The starting design was a 118-residue nanobody modelled against a SAM-dependent methyltransferase from Mycoplasmatota. Every structure and effect reported here came from computational prediction rather than measurement.

Target sequence: MDSKRLKTVSSFLRENDYFADIGCDHGLLALYAFELGIRRMQLIDNKEGPLNQAKTNLAHLADQCDITFTLSDGLTSLKPDIEVIAICGMGGKLISDILKRDLEKAKSLKRLILQPNTQIPDVRKFLSSAGFAIIDEAIVKEKRKIYEIIVARYQDTYGQLSKEDCYFGPRLRTVRSLLFLEKHQKRLAQINKILNEPLSANRYRELFQEKTMLERELTSLKEIENES

Starting nanobody: EVQLVESGGGLVQAGGSLRLSCAASGSEFEFSVLRWYRQAPGKQRELVASIKVFGTTYYVDSVKGRFTISRDNAENTLYLQMNSLKPEDTAVYYCWDSGGYRSRESYWGQGTQVTVSS

Folding the sequences together gives this model.
């Protein structure tokens, strides 16, 4: 089974990283990490079923890779040697809560690779307020759904993100890939359609504010880039 | 303030090779997405190649297999190796720097001319 989403997550790993997958599910990200040359990993899940399946799926790597499987919640049992973590396929509030609960551990890491399914602007806002720099981002399409990946590290001198940076992604706005444009054009079209329906004054105002922000961003994009 | 200076352009016969360089100063170079664009006379500027912070590359179809983008973070320099050049590759080539994660602006070089004669 292939996952363009998780392959993209793995592209933010480096060969010598000591890597942990938080909420590892059945271990697919670990296979991609191994293909990139990662040889030291910790796979963490809070459910026995997915973790046992990951053990089975990765058994053929046991001779070549130092893999620790840990039944735990979030970062509670993260090994002290871990340098890089991935947290993928979770809601943004849950990701933020995991990091907040063990904030000093999160700050000590070389890189956080985050793929929230929801509330992405709130994840960026949390990272910024907690002193993390967003050093890279990606946008990727899988099975007709568009996903965003945030790469962060603690940087106590990093400035605060604007509302637009949180909404659009500070690195995604600068790179301006075709998928970035597609996502926001579709949202703008959706908003225009909703605004033709009866709405409360508050809902109308909120949607109109979002529309204005989208129009401003999209109008400033003279140079559209074709990147996959 | 970021400054980008392209070099290595010139006149070359079809089938020939050129290596473009883009020297950056003032940039958070190792944290930047870097790109080459080109603009032929009477045409819009178009993307040629991109290299991301962690080294992933992208090429437009018309140059795939002939051009190689690379970066040297120690020297703050972006490269474009252009092989098997065609007259259609004639353009002014520009480097582009996304800016580092502390920057809200991207930056352009002034360009270098590449002319491919038949």
């Amino acid at each position: 089974m292939d996952s363009k989403r998780l392959k993209t997550v793995s592209s933010f790993l480096r060969e010598n990283d000591y890597f942990a997958d938080i909420g590892c599910d059945h271990g697919l990200l670990a296979l991609y990490a191994f293909e990139l040359g990662i040889r030291r990993m910790q796979l963490i899940d809070n459910k026995e079923g997915p973790l046992n399946q990951a053990k089975t799926n990765l058994a053929h790597l046991a001779d070549q890779c130092d893999i620790t499987f840990t039944l735990s919640d979030g970062l509670t049992s993260l090994k002290p040697d871990i340098e890089v973590i991935a947290i993928c396929g979770m809601g943004g509030k849950l990701i933020s809560d995991i990091l907040k609960r063990d904030l000093e551990k999160a700050k000590s890491l070389k890189r956080l690779i985050l793929q929230p399914n929801t509330q992405i602007p709130d994840v960026r806002k949390f990272l910024s307020s907690a002193g993390f720099a967003i050093i890279d981002e990606a946008i990727v399409k899988e099975k007709r759904k568009i996903y965003e990946i945030i790469v962060a590290r603690y940087q106590d001198t990093y400035g605060q993100l604007s509302k637009e940076d949180c909404y659009f992604g500070p690195r995604l706005r600068t790179v301006r890939s075709l998928l970035f444009l597609e996502k926001h054009q579709k949202r703008l079209a959706q908003i225009n359609k909703i605004l033709n329906e009866p709405l409360s004054a508050n809902r109308y105002r909120e949607l109109f504010q979002e529309k204005t922000m989208l129009e401003r961003e999209l109008t400033s994009l003279k140079e559209i880039e074709n990147e996959s | 303030e970021v400054q980008l200076v392209e070099s290595g352009g010139g006149l070359v016969q079809a089938g020939g090779s050129l290596r473009l360089s883009c020297a950056a100063s003032g940039s958070e170079f190792e944290f930047s997405v870097l790109r080459w664009y080109r603009q032929a006379p009477g045409k819009q500027r178009e993307l040629v190649a991109s290299i991301k912070v962690f080294g992933t590359t992208y090429y437009v179809d018309s140059v795939k297999g002939r051009f190689t983008i690379s970066r040297d973070n120690a020297e703050n320099t972006l490269y474009l190796q252009m092989n098997s050049l065609k007259p259609e590759d004639t353009a002014v080539y520009y480097c582009w720097d996304s800016g580092g994660y502390r920057s809200r602006e991207s930056y352009w070089g002034q360009g270098t001319q590449v002319t491919v004669s038949s």

Residues are numbered sequentially along each chain, not by an antibody scheme. In CDR1, V33 and R35 lay against target V175, and R35 formed a salt bridge with target E225. In CDR2, V53 touched target D136, F54 rested on target F12, R14 and R111, and S50 and Y58 met the target's C-terminal tail. In CDR3, S98, G99 and G100 hydrogen-bonded to target R171, Y101 lay across target A133, I135 and Y158, and R104 paired with target D165. This design was the first incumbent, the running best on which each mutant was built and against which it was judged.

The first mutant, F to K at position 54 with G to Y at position 99, was strongly disfavored by the calculation. It had no reliable pose. Lysine put a positive charge where a ring had rested on target R14 and R111, while tyrosine added bulk where the backbone had bonded to target R171. Either could have been responsible.

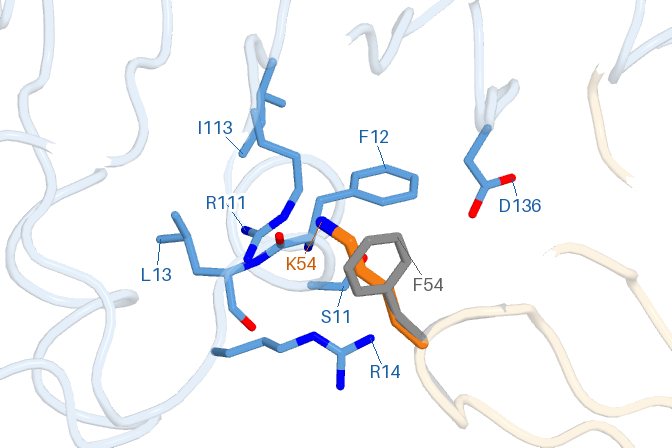
F to K at position 54 is overlaid on the earlier pose near target F12, R14 and R111, with the old side chain gray, the new one orange and target residues blue. Throughout, dashed lines are the polar contacts of just the one model drawn; only those that persist from model to model count as bonds in the text.

Changing V to L at position 53, R to G at position 102 and R to W at position 104 was predicted to diminish binding sharply. The model could not place this mutant with confidence. It enlarged the side chain beside target D136 and removed two arginines, one hydrogen-bonded to target T157, the other to the backbone of target Q160 and salt-bridged to D165. Their separate costs were unresolved.

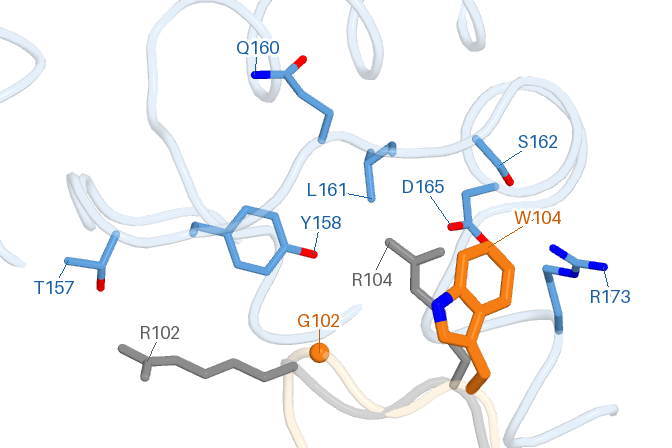
R to W at position 104 and R to G at position 102 are overlaid on the earlier pose near target T157, Q160 and D165.

A mutant with F to L at position 54, G to L at position 100 and R to Y at position 104 was expected to be a weaker binder. Its placement was uncertain. It gave up the ring against target F12, the glycine beside target R171 and the charge paired with target D165, any of which might have mattered.

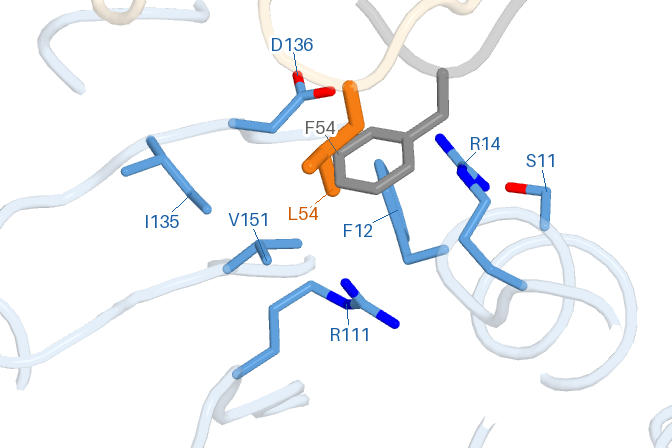
F to L at position 54 is shown with target F12, R14 and R111.

Y to K at position 58, together with S to H at position 98, was heavily disfavored by the calculation. No dependable complex emerged. The tyrosine had covered target N226 and E227, and the serine had hydrogen-bonded to target R171, where a histidine ring may have been too bulky.

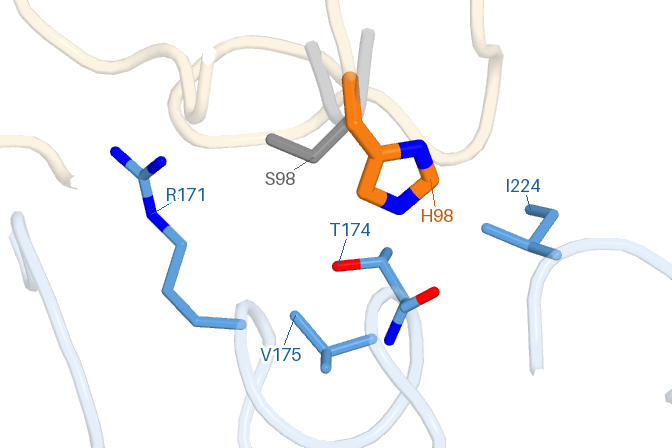
S to H at position 98 is shown with target R171, T174 and V175.

The single mutation S to F at position 103 was predicted to diminish binding. The serine had made no consistent contact with the target, and the mutant lacked a trustworthy pose, so contacts did not explain the result. An effect on the shape of CDR3 was one possibility.

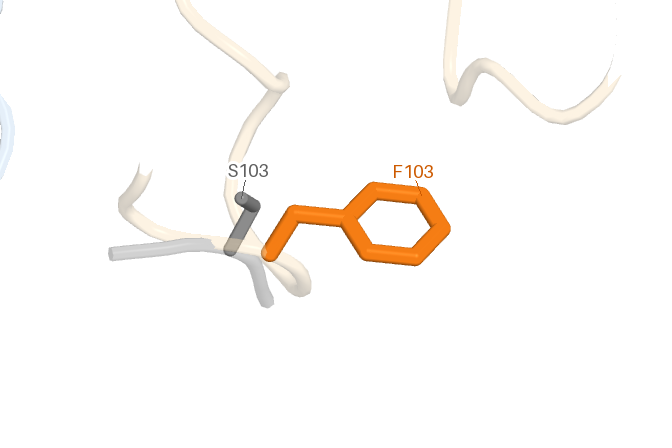
S to F at position 103 is overlaid on the earlier pose, with no target residue close enough to draw.

Combining V to I at position 33 with Y to F at position 101 was predicted to boost binding, and this mutant became the incumbent. I33 leaned on target T174 instead of V175, and the backbone bond accepted from R35 by the target moved likewise. F101 kept target A133 and I135 and exchanged Y158 for Q155. The nanobody's G99 and G100 lost their bonds to target R171, but its K52 gained a salt bridge to target D136 and a hydrogen bond to the E137 backbone. The benefit may have come from this reseating, and neither mutation could be credited alone.

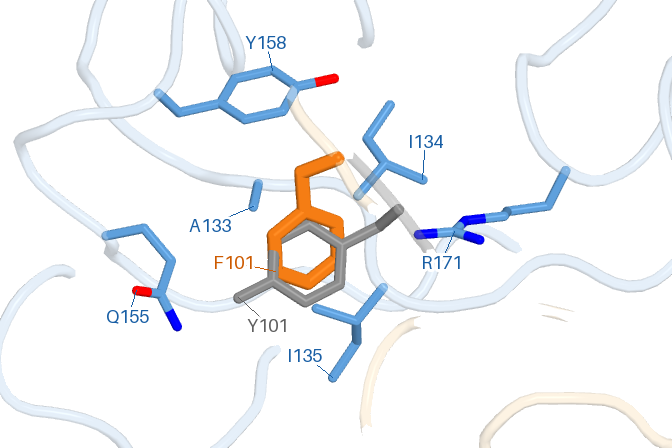
Y to F at position 101 is shown with target A133, I135, Q155 and Y158.

With I to D at position 33, the nanobody was expected to be a much weaker binder. It no longer settled into a credible pose. Isoleucine had offered a nonpolar surface to target T174, and a carboxylate there probably paid too much for shedding water, even with target R171 nearby.

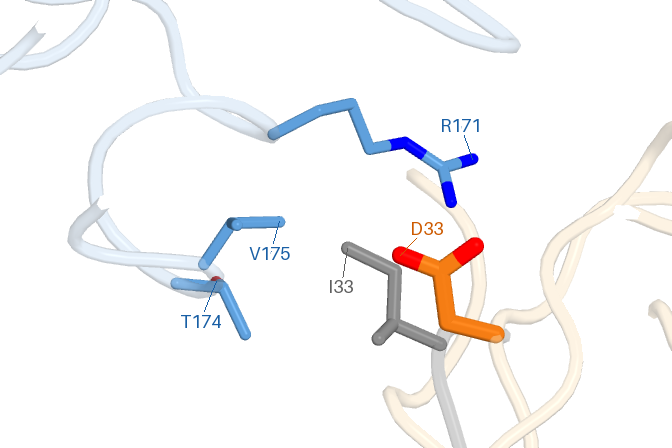
I to D at position 33 is shown with target R171, T174 and V175.

The calculation disfavored V to A at position 53 combined with F to Y at position 54 and F to L at position 101. In the incumbent, F54 had nestled among target F12, R14, R111, I135, D136 and V151. Y54 hydrogen-bonded to target R111 and the R14 backbone but lost F12, D136 and V151. A53 only grazed target I135 and D136, and L101 retained I135 alone. New contacts from the nanobody's L47 to the target's tail apparently did not offset the thinner packing.

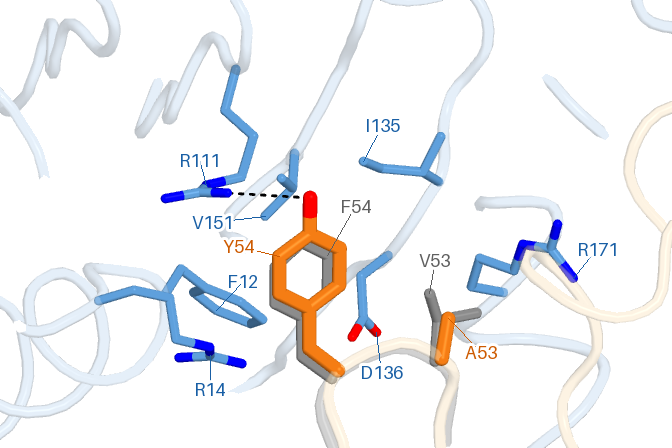
F to Y at position 54 and V to A at position 53 are shown with target F12, R14, R111, I135 and D136.

On its own, F to Y at position 54 was predicted to diminish binding. The ring still touched target F12, R14, I135 and D136, but lost R111 and V151. Its backbone bond moved from target D136 to R14, and the K52 salt bridge to target D136 disappeared. The added hydroxyl seemed to keep the ring from seating fully.

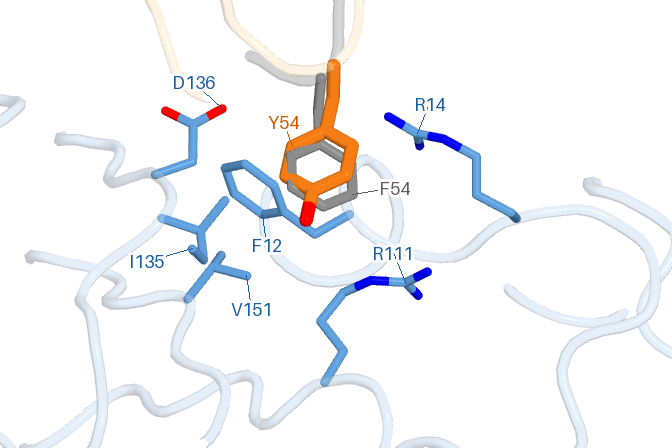
F to Y at position 54 is shown with target F12, R14, R111 and V151.

R to N at position 35, paired with W to S at position 96, gave what was expected to be a weaker binder. R35 had bonded to the backbone of target T174 and paired with E225, while W96 had brushed target T174. Neither replacement kept a persistent contact, probably because both were too short.

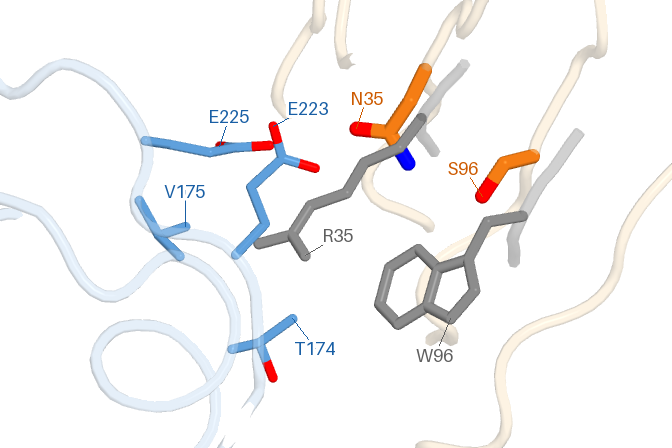
R to N at position 35 and W to S at position 96 are shown with target T174 and E225.

F to Y at position 54 with S to I at position 98 was strongly disfavored by the calculation. No convincing pose was found. Since Y54 alone had cost less, the isoleucine probably added to the loss. Serine had only skimmed target R171 and T174, and a branched side chain may have crowded them.

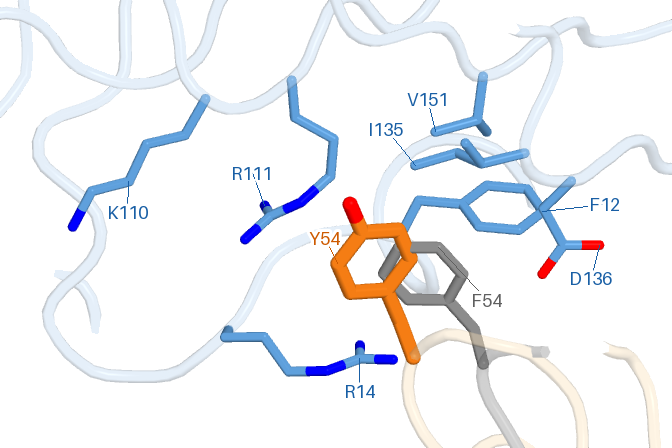
F to Y at position 54 is shown with target F12, R14, I135 and D136.

I to W at position 33 was predicted to diminish binding greatly. The binding mode became uncertain. The space beside target T174 that had accommodated isoleucine was presumably too small for an indole, so hydrophobicity alone was not enough.

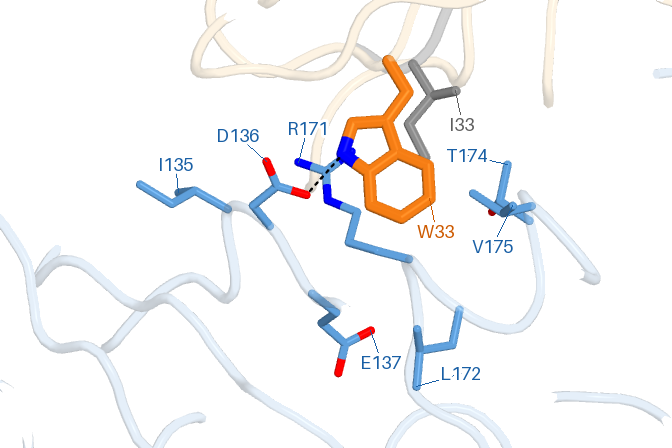
I to W at position 33 is shown with target R171, T174 and V175.

A mutant carrying F to A at position 54 and F to W at position 101 was expected to be a far weaker binder. A54 kept its backbone bond to target D136 but packed only against F12, and the K52 salt bridge was lost. W101 exchanged target I135 for T157 while keeping A133 and Q155. Emptying the pocket around position 54 was a likely cause, though the mutations were not separated.

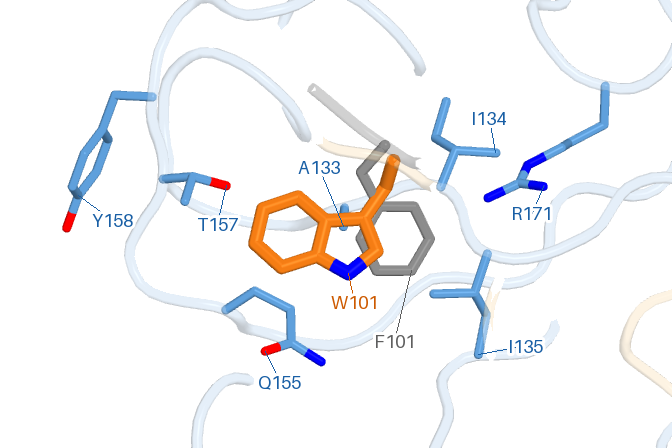
F to W at position 101 is shown with target A133, I135, Q155 and T157.

V to A at position 53, by itself, was favored by the calculation and was carried into the new incumbent. Valine had pressed on target D136, whereas alanine made only glancing contact with I135 and D136. No new interaction explained the gain, though a smaller side chain may have eased crowding beside the aspartate. The same mutation had earlier appeared in a disfavored triple, where its partners evidently masked the benefit.

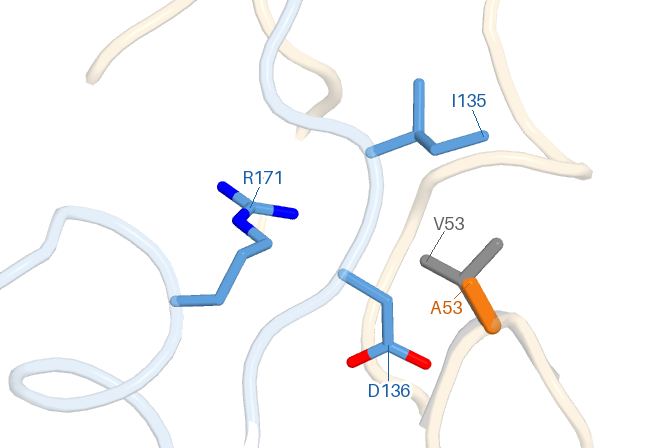
V to A at position 53 is shown with target I135, D136 and R171.

Three CDR3 mutations, G to K at position 100, F to Y at position 101 and R to E at position 102, were together predicted to boost binding, and the incumbent took on all three. The pose shifted. K100 lay on target Y158, where glycine had scarcely reached R171, and E102 met target G159, where arginine had touched T157. Y101 left target A133 and Q155 to sit among Y158, Q160, L161, P170 and R171, hydrogen-bonding to the I134 backbone. CDR1 took up the vacated surface, with F31 on target A133 and E28 bonded to target Q155. This broader coverage plausibly explained the gain, which belonged to the set as a whole.

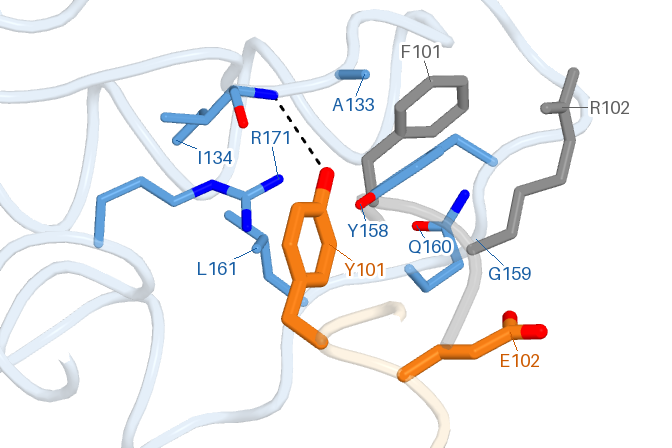
F to Y at position 101 and R to E at position 102 are shown near target I134, Y158, G159 and L161, with the old binder overlaid on the new pose.

The calculation strongly disfavored F to S at position 54. Serine hydrogen-bonded to target D136 and still touched F12, but packing against R14, R111, I135 and V151 was gone. The nanobody's E28 also lost its bond to target Q155, and F31 left target A133. Although R35 and K52 gained salt bridges to target E225 and E227, polar contacts apparently could not replace the ring.

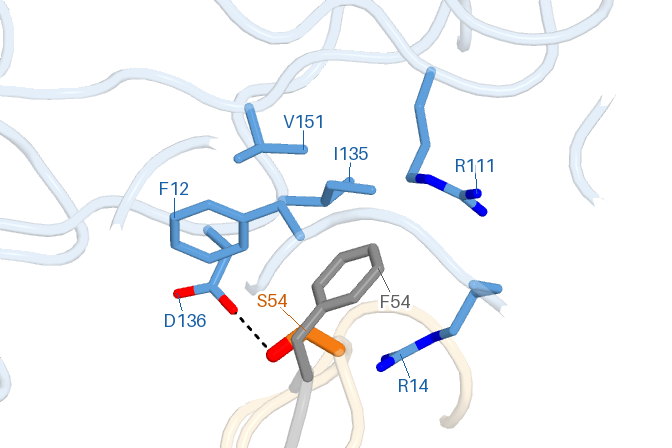
F to S at position 54 is shown with target F12, R14, R111 and D136.

I to T at position 33, S to F at position 50 and K to G at position 100 were jointly predicted to diminish binding severely. The complex could not be modelled reliably. The mutant put a hydroxyl where isoleucine had packed on target R171 and T174, added bulk at a position without stable target contact, and removed the lysine lying on target Y158. The loss could not be apportioned among them.

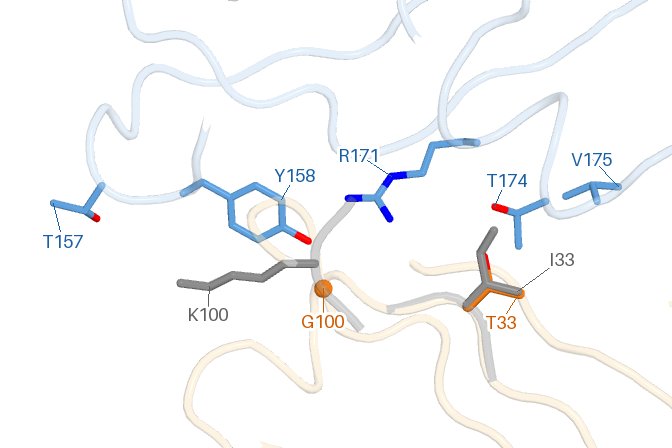
I to T at position 33 and K to G at position 100 are overlaid on the earlier pose near target Y158, R171 and T174.

The best design overall carried V to I at position 33, V to A at position 53, G to K at position 100 and R to E at position 102, with tyrosine restored at position 101. It had a confidently modelled interface and was expected to be a much stronger binder than the start.

Best nanobody: EVQLVESGGGLVQAGGSLRLSCAASGSEFEFSILRWYRQAPGKQRELVASIKAFGTTYYVDSVKGRFTISRDNAENTLYLQMNSLKPEDTAVYYCWDSGKYESRESYWGQGTQVTVSS

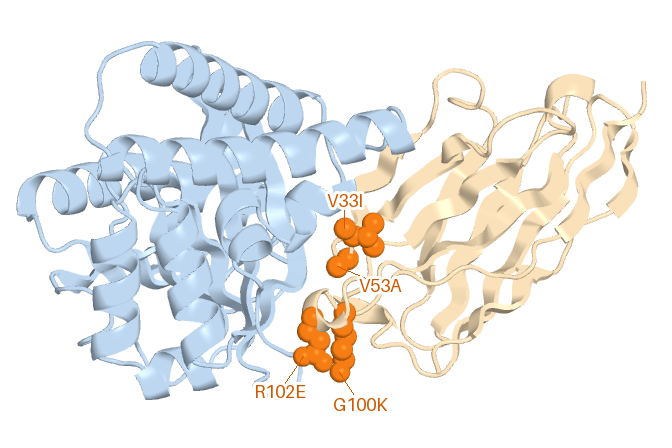
The final complex is shown with the target pale blue, the nanobody pale orange and side chains differing from the start as orange spheres.

The predictions favored, above all, phenylalanine at nanobody position 54, filling the pocket of target F12, R14, R111, I135, D136 and V151. Tyrosine and serine each fared worse alone, as did combinations containing lysine, leucine or alanine. They also favored a small alanine at position 53, next to K52 and its salt bridge with target D136. Position 33 suited a medium-sized aliphatic side chain against target R171 and T174, rather than aspartate or tryptophan.

In CDR3, the calculation preferred K100, Y101 and E102 as a group, with the tyrosine tucked between target Y158 and P170 and bonded to the I134 backbone. Supporting contacts came from R35 to the target T174 backbone, R104 to target D165, E30 to target R153, and E28 and F31 around target Q155, although none was tested singly. The predictions argued against phenylalanine at position 103 and, less certainly, against enlarging positions 98 and 99 or removing the arginines at 35 and 104.